The starting design was a 69-residue helical minibinder directed at adenosylcobinamide kinase from Eubacteriales, lying across several loops and strands of the target.

Target sequence, possibly a single domain: MNLIIGGAYQGKLEYARERFGLSDEDICLCSEDRQPDLSKSCLYHVEQFVMLCMKNGRDPALELADWQKEHKDGLLICEDIFCGVVPTDRQTRLWREATGRFMSWAAREAESVTRIFCGLPQKIK

Starting binder: MSKEEEFLRALEAFRKMIKAGAHKEYYGPDISEEEVYYAFFDEVKRIFKADEDPDFDDFLKSVLKELLQ

In silico complex, binder last:
Amino acid sequence: MNLIIGGAYQGKLEYARERFGLSDEDICLCSEDRQPDLSKSCLYHVEQFVMLCMKNGRDPALELADWQKEHKDGLLICEDIFCGVVPTDRQTRLWREATGRFMSWAAREAESVTRIFCGLPQKIK
Amino acid sequence: MSKEEEFLRALEAFRKMIKAGAHKEYYGPDISEEEVYYAFFDEVKRIFKADEDPDFDDFLKSVLKELLQ
Repeated sequence: MNLIIGGAYQGKLEYARERFGLSDEDICLCSEDRQPDLSKSCLYHVEQFVMLCMKNGRDPALELADWQKEHKDGLLICEDIFCGVVPTDRQTRLWREATGRFMSWAAREAESVTRIFCGLPQKIK
Repeated sequence: MSKEEEFLRALEAFRKMIKAGAHKEYYGPDISEEEVYYAFFDEVKRIFKADEDPDFDDFLKSVLKELLQ
């Protein structure tokens, strides 16, 4: 499993397509309102999946345990949502916390972690 | 590709982020465009290890001065 992180508009998906040879059929766009298609090897906007899990009282790491086993070269793409002013909204604060816990798990499990900053890849692991 | 070419591509991507307003999400809603450019150049210096490349560091300084005029 591999992890790509970075803020909005940093070119995470473009990097992922080139580095991992992904086509649109390999990529699931995650949503806070709809279960992801876990047959896909790449989960894009995984922070939205964390919100979905939070709304339904589910642990996103446990929900992806089988996906991780089935997709040994699987890719998670997560937006860095920890920048900027701390939100006053309770749901958004809880979402940041849940995403932080999920990101800690994903970073421990991943064979590679890459941060994208304005198209520049920065390998962390 | 040279460091200068790679940087100029990153700068173009960064300017698109500013034009879309996404920099306010990343740095906070009250950040000035000047402060955003300083933050961007600080990050680039770390990524390229500019402290180990005086010619590239000088290139970065000249581009920043031109952008802030």

Binder helices 1 and 3 covered target F117, C118 and L120, and binder E43 formed a salt bridge with target R115. Binder A20 and A22 rested on target Y9, while Y26 and P29 met the target's C83–V85 loop. All structures and binding outcomes were computational estimates, and none was measured.

## Variant 1

Substituting S to T at position 32 was predicted to be harmless, and the starting design remained the reference. Neither residue at this loop position made steady contact with the target.

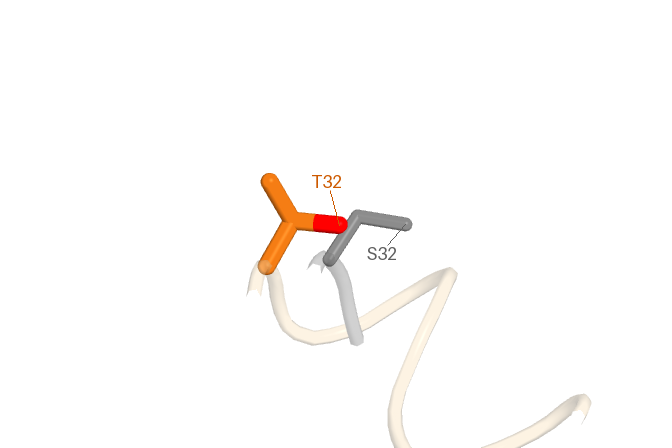
S to T at position 32, with no target residue close enough to draw; close-ups show old side chains gray, new ones orange and target residues blue. Here and below, any dashes link polar atoms that lie close in one sampled model; the discussion ignores those that don't recur across predictions.

## Variant 2

The combination of M to Q at position 17, Y to E at position 26 and F to Y at position 40 severely underperformed in silico. Binder M17 had grazed target A8–Q10, Y26 had packed against G7 and C83 and hydrogen-bonded to R115, and F40 had covered F117 and C118. Making all three more polar may have cost packing, but no reliable pose emerged to confirm this.

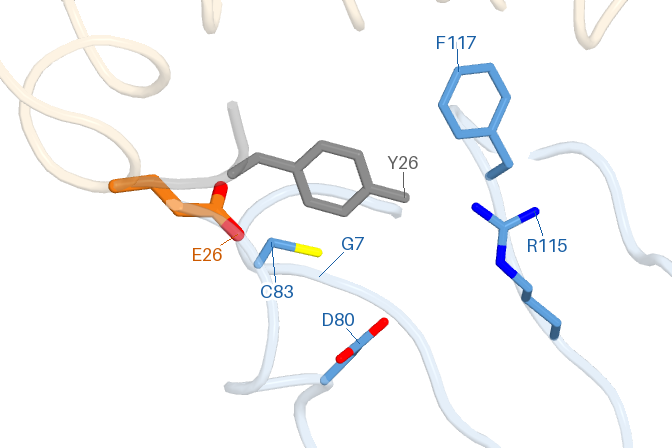
Y to E at position 26, overlaid on the reference pose, with target G7, C83 and R115.

## Variant 3

Changing A to S at position 20 left predicted binding about the same. This helix 1 residue lost its contact with target Y9, suggesting that the contact contributed little.

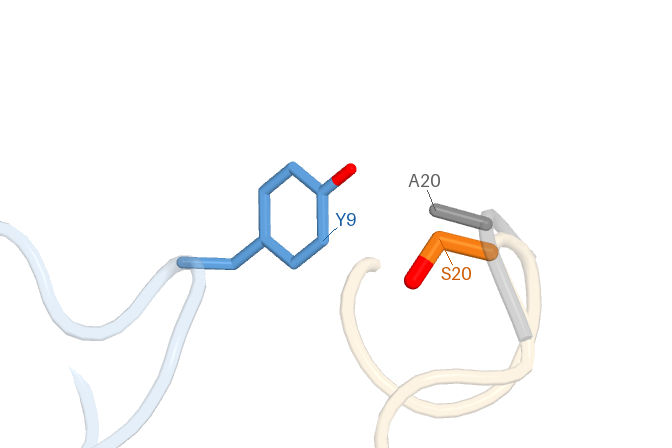
A to S at position 20, with target Y9.

## Variant 4

With Y to D at position 38, the design scored level with the reference. This helix 3 position engaged the target neither before nor after, which may explain why it tolerated a charge.

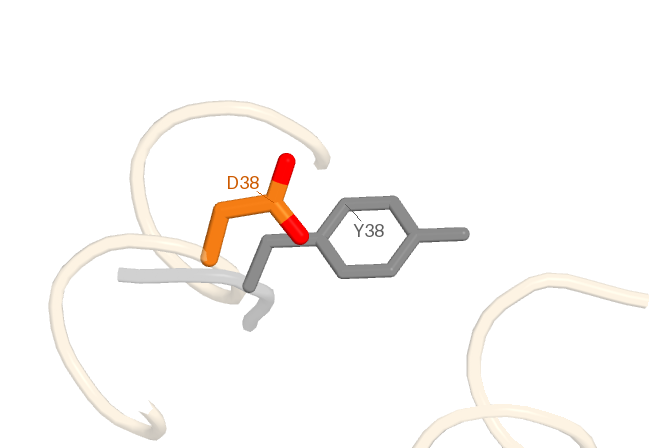
Y to D at position 38, with no target residue in range.

## Variant 5

Together, E to Q at position 6, F to L at position 48 and D to L at position 57 outperformed the reference in silico and replaced it. Binder L48 kept the hydrophobic contact with target L120, Q6 touched that residue more lightly than E6 had, and position 57 stayed outside the interface. These contacts did not explain the gain.

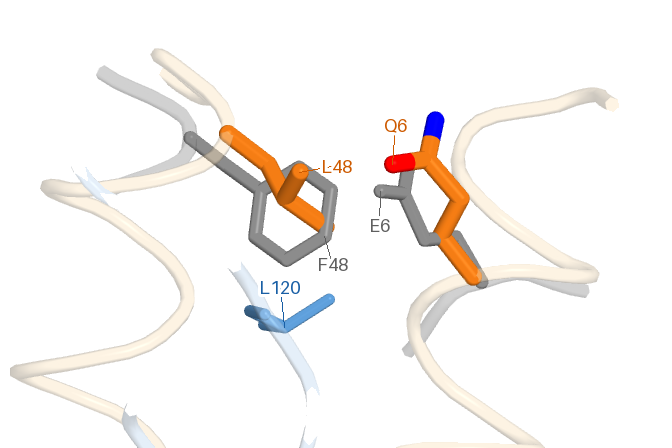
F to L at position 48 and E to Q at position 6, with target L120.

## Variant 6

Substituting F to Y at position 14, G to R at position 28 and L to Y at position 48 was predicted to be very harmful. Binder F14 and L48 had lain against target C118 and L120, and G28 had skimmed G84 and V85. Hydroxyl groups at nonpolar contacts or bulk in the loop could have interfered, although the variant could not be placed with confidence.

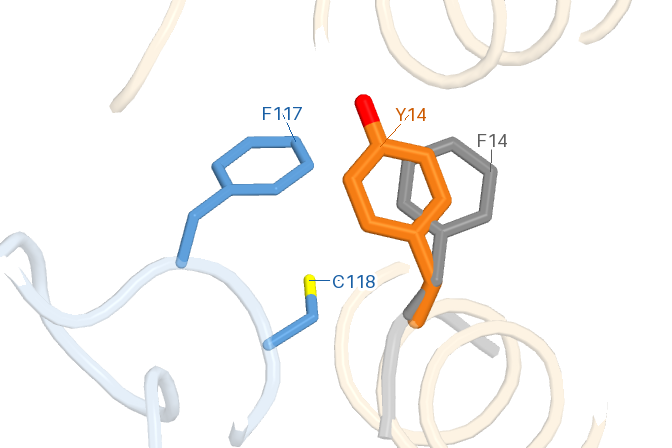
F to Y at position 14, with target F117 and C118.

## Variant 7

After Q to F at position 6, F to R at position 40 and E to I at position 43, predicted binding was far weaker. No dependable pose was found. Binder Q6 had only brushed target L120, so likelier causes lay in helix 3: R40 put a charge where a ring had covered target F117 and C118, and I43 could not form a salt bridge with R115.

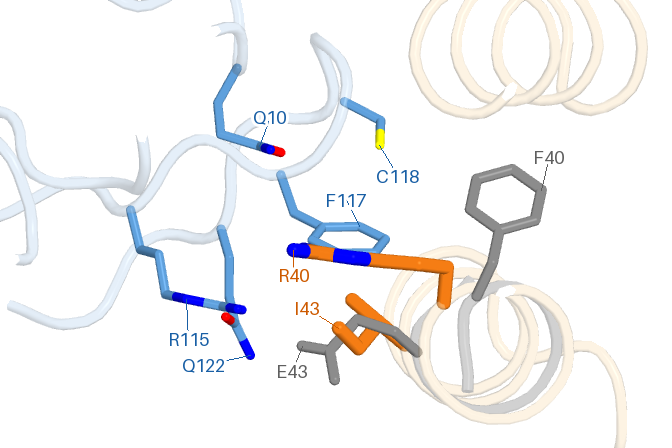
E to I at position 43 and F to R at position 40, overlaid on the reference pose, with target R115, F117 and C118.

## Variant 8

The single substitution A to V at position 13 was predicted to be helpful and was carried forward. Binder V13 retained contact with target C118 and also reached Q10, while nearby binder A10 now met C118. The branched side chain probably filled space that alanine had left empty.

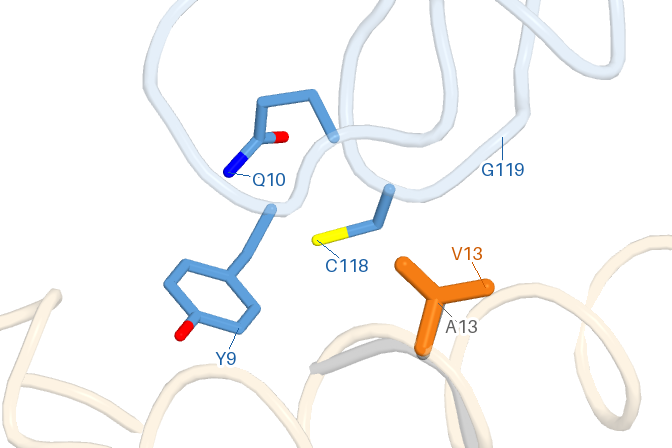
A to V at position 13, with target Q10 and C118.

## Variant 9

Combining V to I at position 13, E to K at position 25 and Y to E at position 26 scored above the reference and became the new one. Binder I13 kept the Q10 and C118 contacts. In helix 2, binder E25 had made a backbone hydrogen bond to target G84, whereas K25 formed a salt bridge with E79, a plausible benefit of the charge reversal. Binder E26 only skimmed target C83 and G84, giving up the tyrosine's packing and its bond to R115, and binder V44 lost contact with L120. The tyrosine was evidently dispensable in this setting.

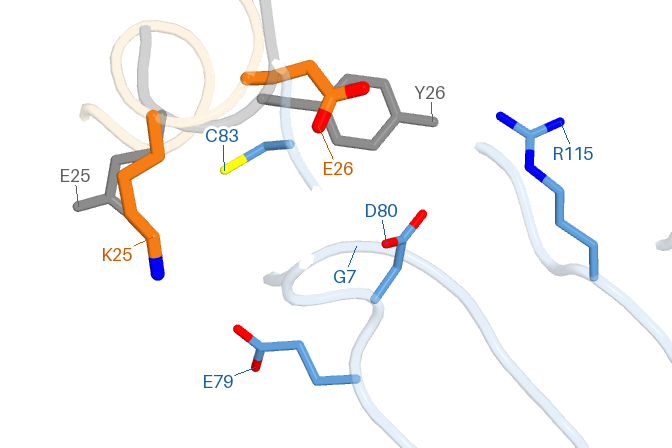
Y to E at position 26 and E to K at position 25, with target E79, C83 and R115.

## Variant 10

Introducing L to E at position 8, E to K at position 33 and V to K at position 63 was expected to help, and all three were kept. None of these helical positions touched the target steadily, and binder R46 now sat near the like-charged target R115, so contacts offered no explanation.

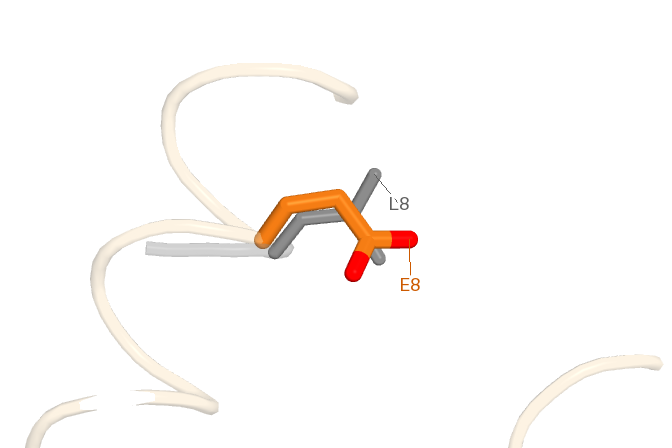
L to E at position 8, with no target residue in range.

## Variant 11

The variant with I to V at position 13, M to Q at position 17 and K to R at position 65 scored below the reference. Binder Q17 preserved the packing against target Y9 and added hydrogen bonds to the Y9 backbone and to Q10, but the shorter V13 lost contact with Q10. Position 65 stayed outside the interface. The new bonds may not have repaid the loss of nonpolar surface.

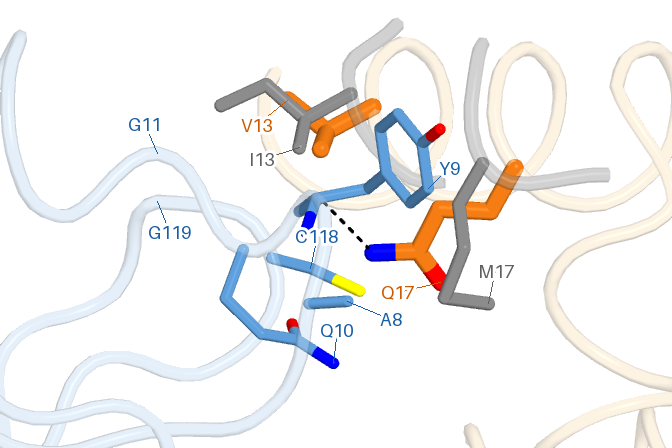
M to Q at position 17 and I to V at position 13, with target Y9, Q10 and C118.

## Variant 12

Substituting I to V at position 13, S to T at position 32 and F to Y at position 40 was expected to hurt. Binder V13 still met target Q10 and C118, Y40 still covered F117 and C118, and T32 made no steady contact. With the partners unchanged, the smaller valine or the added hydroxyl was only a possible cause.

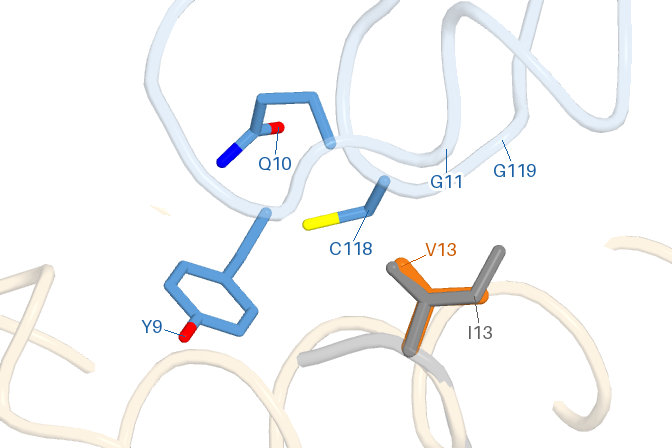
I to V at position 13, with target Q10 and C118.

## Variant 13

With I to V at position 13, M to Q at position 17 and E to D at position 34, predicted binding was weaker. Binder V13 and Q17 behaved as in variant 11, and position 34 did not engage the target. Binder K25 lost its salt bridge with target E79, while R46 no longer lay near R115. The recurring valine pointed to a preference for isoleucine, although that substitution was never isolated.

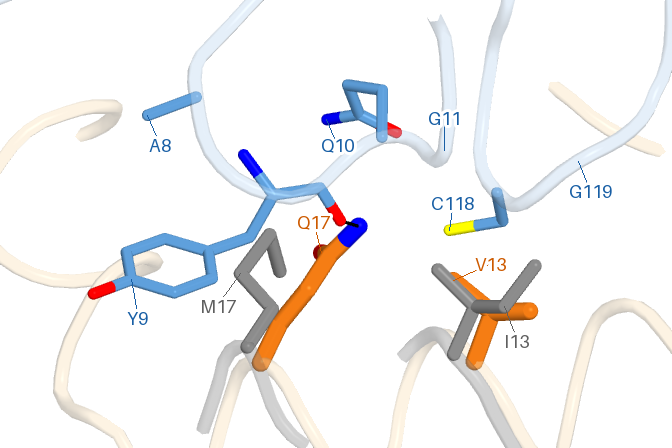
M to Q at position 17 and I to V at position 13, beside target Y9, Q10 and C118.

## Variant 14

Changing K to H at position 25, G to T at position 28 and E to W at position 43 scored far below the reference. The salt bridges to target E79 and R115 both disappeared, and T28 lost the light contact with G84 and V85. Binder W43 packed against target F117 and Q122 and hydrogen-bonded to the F117 backbone, but binder F40 and I47 lost F117, and M17 shifted onto it from Y9. The bulky ring may have disrupted the surrounding packing.

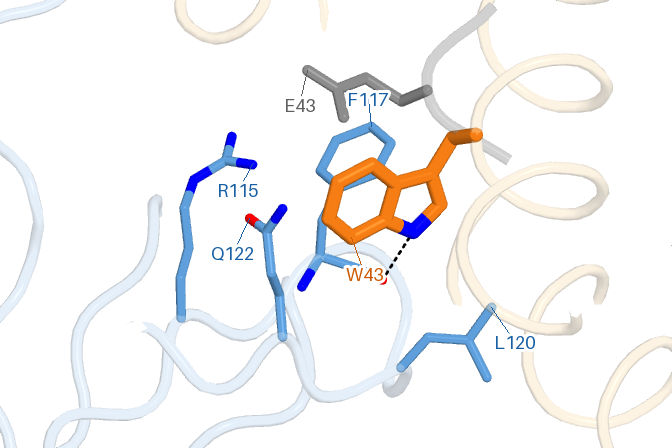
E to W at position 43, with target R115, F117 and Q122.

## Variant 15

The set of A to R at position 20, R to S at position 46 and I to N at position 47 underperformed in silico. Binder R20 kept contact with target Y9, and S46 removed a positive charge near R115. However, binder N47 retained only L120 and lost F117, suggesting that a polar amide suited this hydrophobic patch poorly.

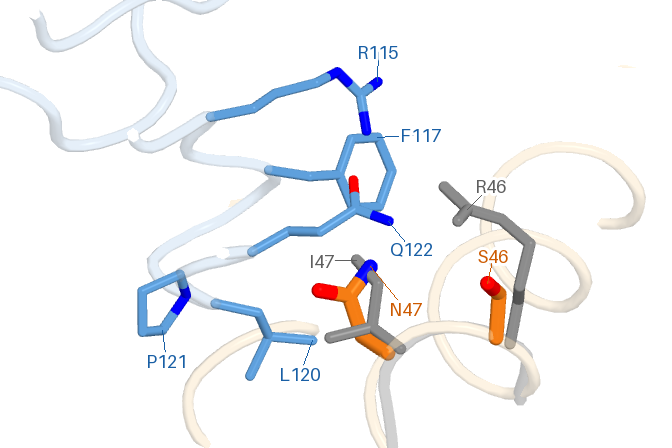
I to N at position 47 and R to S at position 46, with target R115, F117 and L120.

## Variant 16

Substituting A to P at position 20, A to V at position 22 and K to R at position 25 was predicted to be harmful. Binder positions 17, 20 and 22 all lost target Y9, with M17 moving to Q10, and E26 stopped packing against C83. Despite its charge, binder R25 made no salt bridge with target E79 and only grazed C83 and G84. Proline may have distorted the end of helix 1.

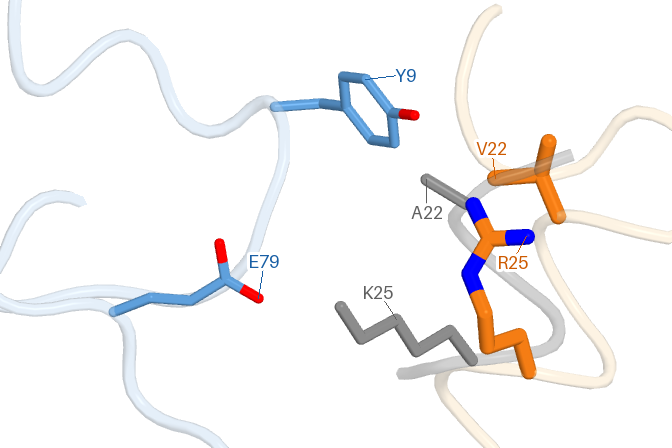
K to R at position 25 and A to V at position 22, with target Y9 and E79.

## Variant 17

With A to K at position 10, E to A at position 26 and E to A at position 43, the design underperformed greatly in silico. In the reference, binder A10 sat against target C118 and L120, E26 packed against C83 with a backbone bond to G84, and E43 paired with R115. A crowded lysine or the missing salt bridge could have been responsible, but the pose was too uncertain to tell.

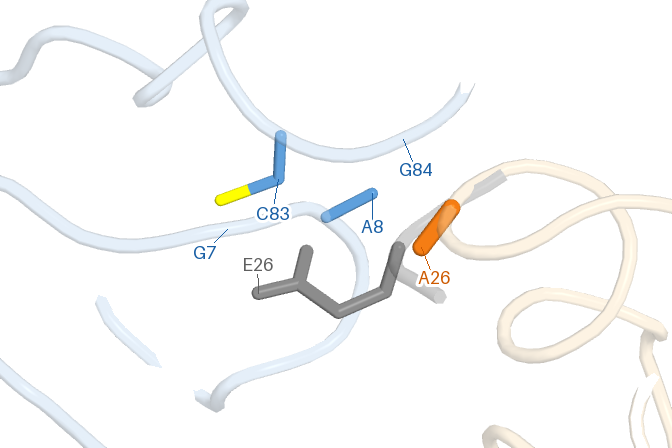
E to A at position 26, overlaid on the reference pose, with target C83 and G84.

## Variant 18

Combining A to Y at position 10, I to F at position 13 and E to W at position 43 was expected to hurt badly. No credible pose was obtained. The large rings may have overfilled the space around target C118 and F117, and W43 removed the binder's acidic partner for R115.

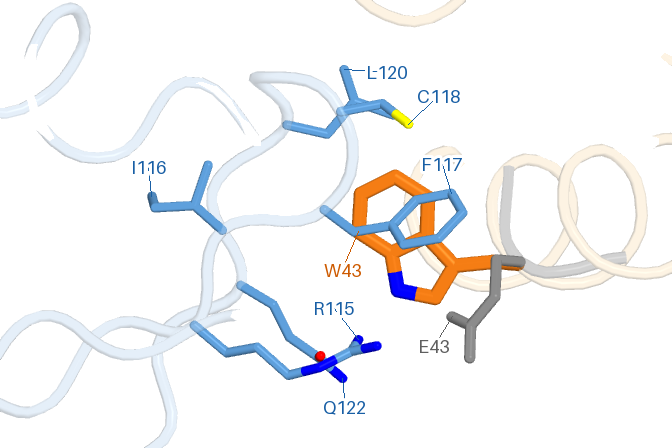
E to W at position 43, overlaid on the reference pose, with target R115, F117 and C118.

## Variant 19

After Q to L at position 6, R to H at position 9 and F to L at position 40, predicted binding was much weaker. Binder L6 packed more fully against target L120, and position 9 stayed outside the interface. Binder L40 kept F117 but lost C118, suggesting that leucine could not span both as phenylalanine had.

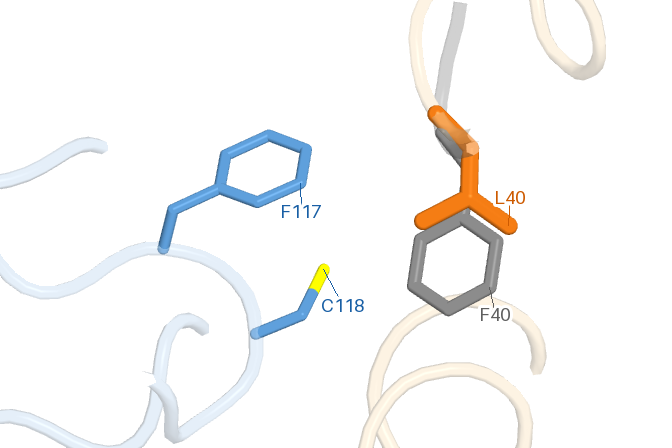
F to L at position 40, with target F117 and C118.

## Final design and target preferences

Variant 10 was the best design overall and far outperformed the start in silico, with a confidently predicted interface. It carried the substitutions from variants 5, 8, 9 and 10.

Final binder: MSKEEQFERALEIFRKMIKAGAHKKEYGPDISKEEVYYAFFDEVKRILKADEDPDFLDFLKSKLKELLQ

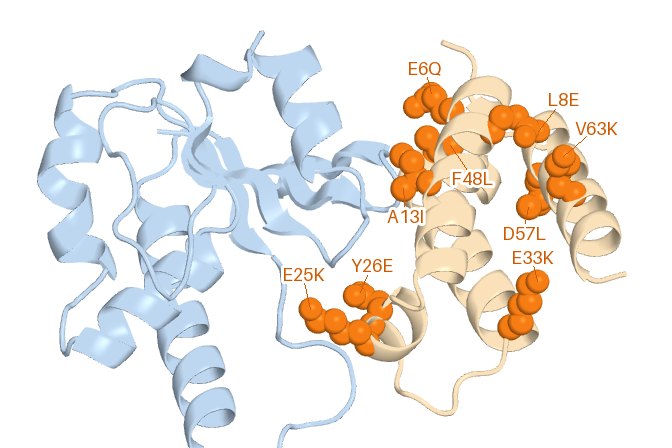
The final complex, with the target pale blue, the binder pale orange and side chains that differ from the start as orange spheres.

The predictions favored closely fitted nonpolar side chains over target F117, C118 and L120: a small residue at binder position 10, phenylalanine at 14 and 40, and aliphatic residues at 47 and 48. Position 13 preferred a branched side chain reaching target Q10 and C118, with valine better than alanine and isoleucine probably better still. Binder M17 and A22 against target Y9, and E26 and P29 along the C83–V85 loop, completed the surface.

The favored designs also matched the target's charges, with binder K25 facing E79 and E43 facing R115. Every variant that replaced E43 or F40 fared worse in silico, as did those with large residues at position 10 or polar ones at 17 or 47. Because these substitutions came in combination, the case for avoiding each remained an inference.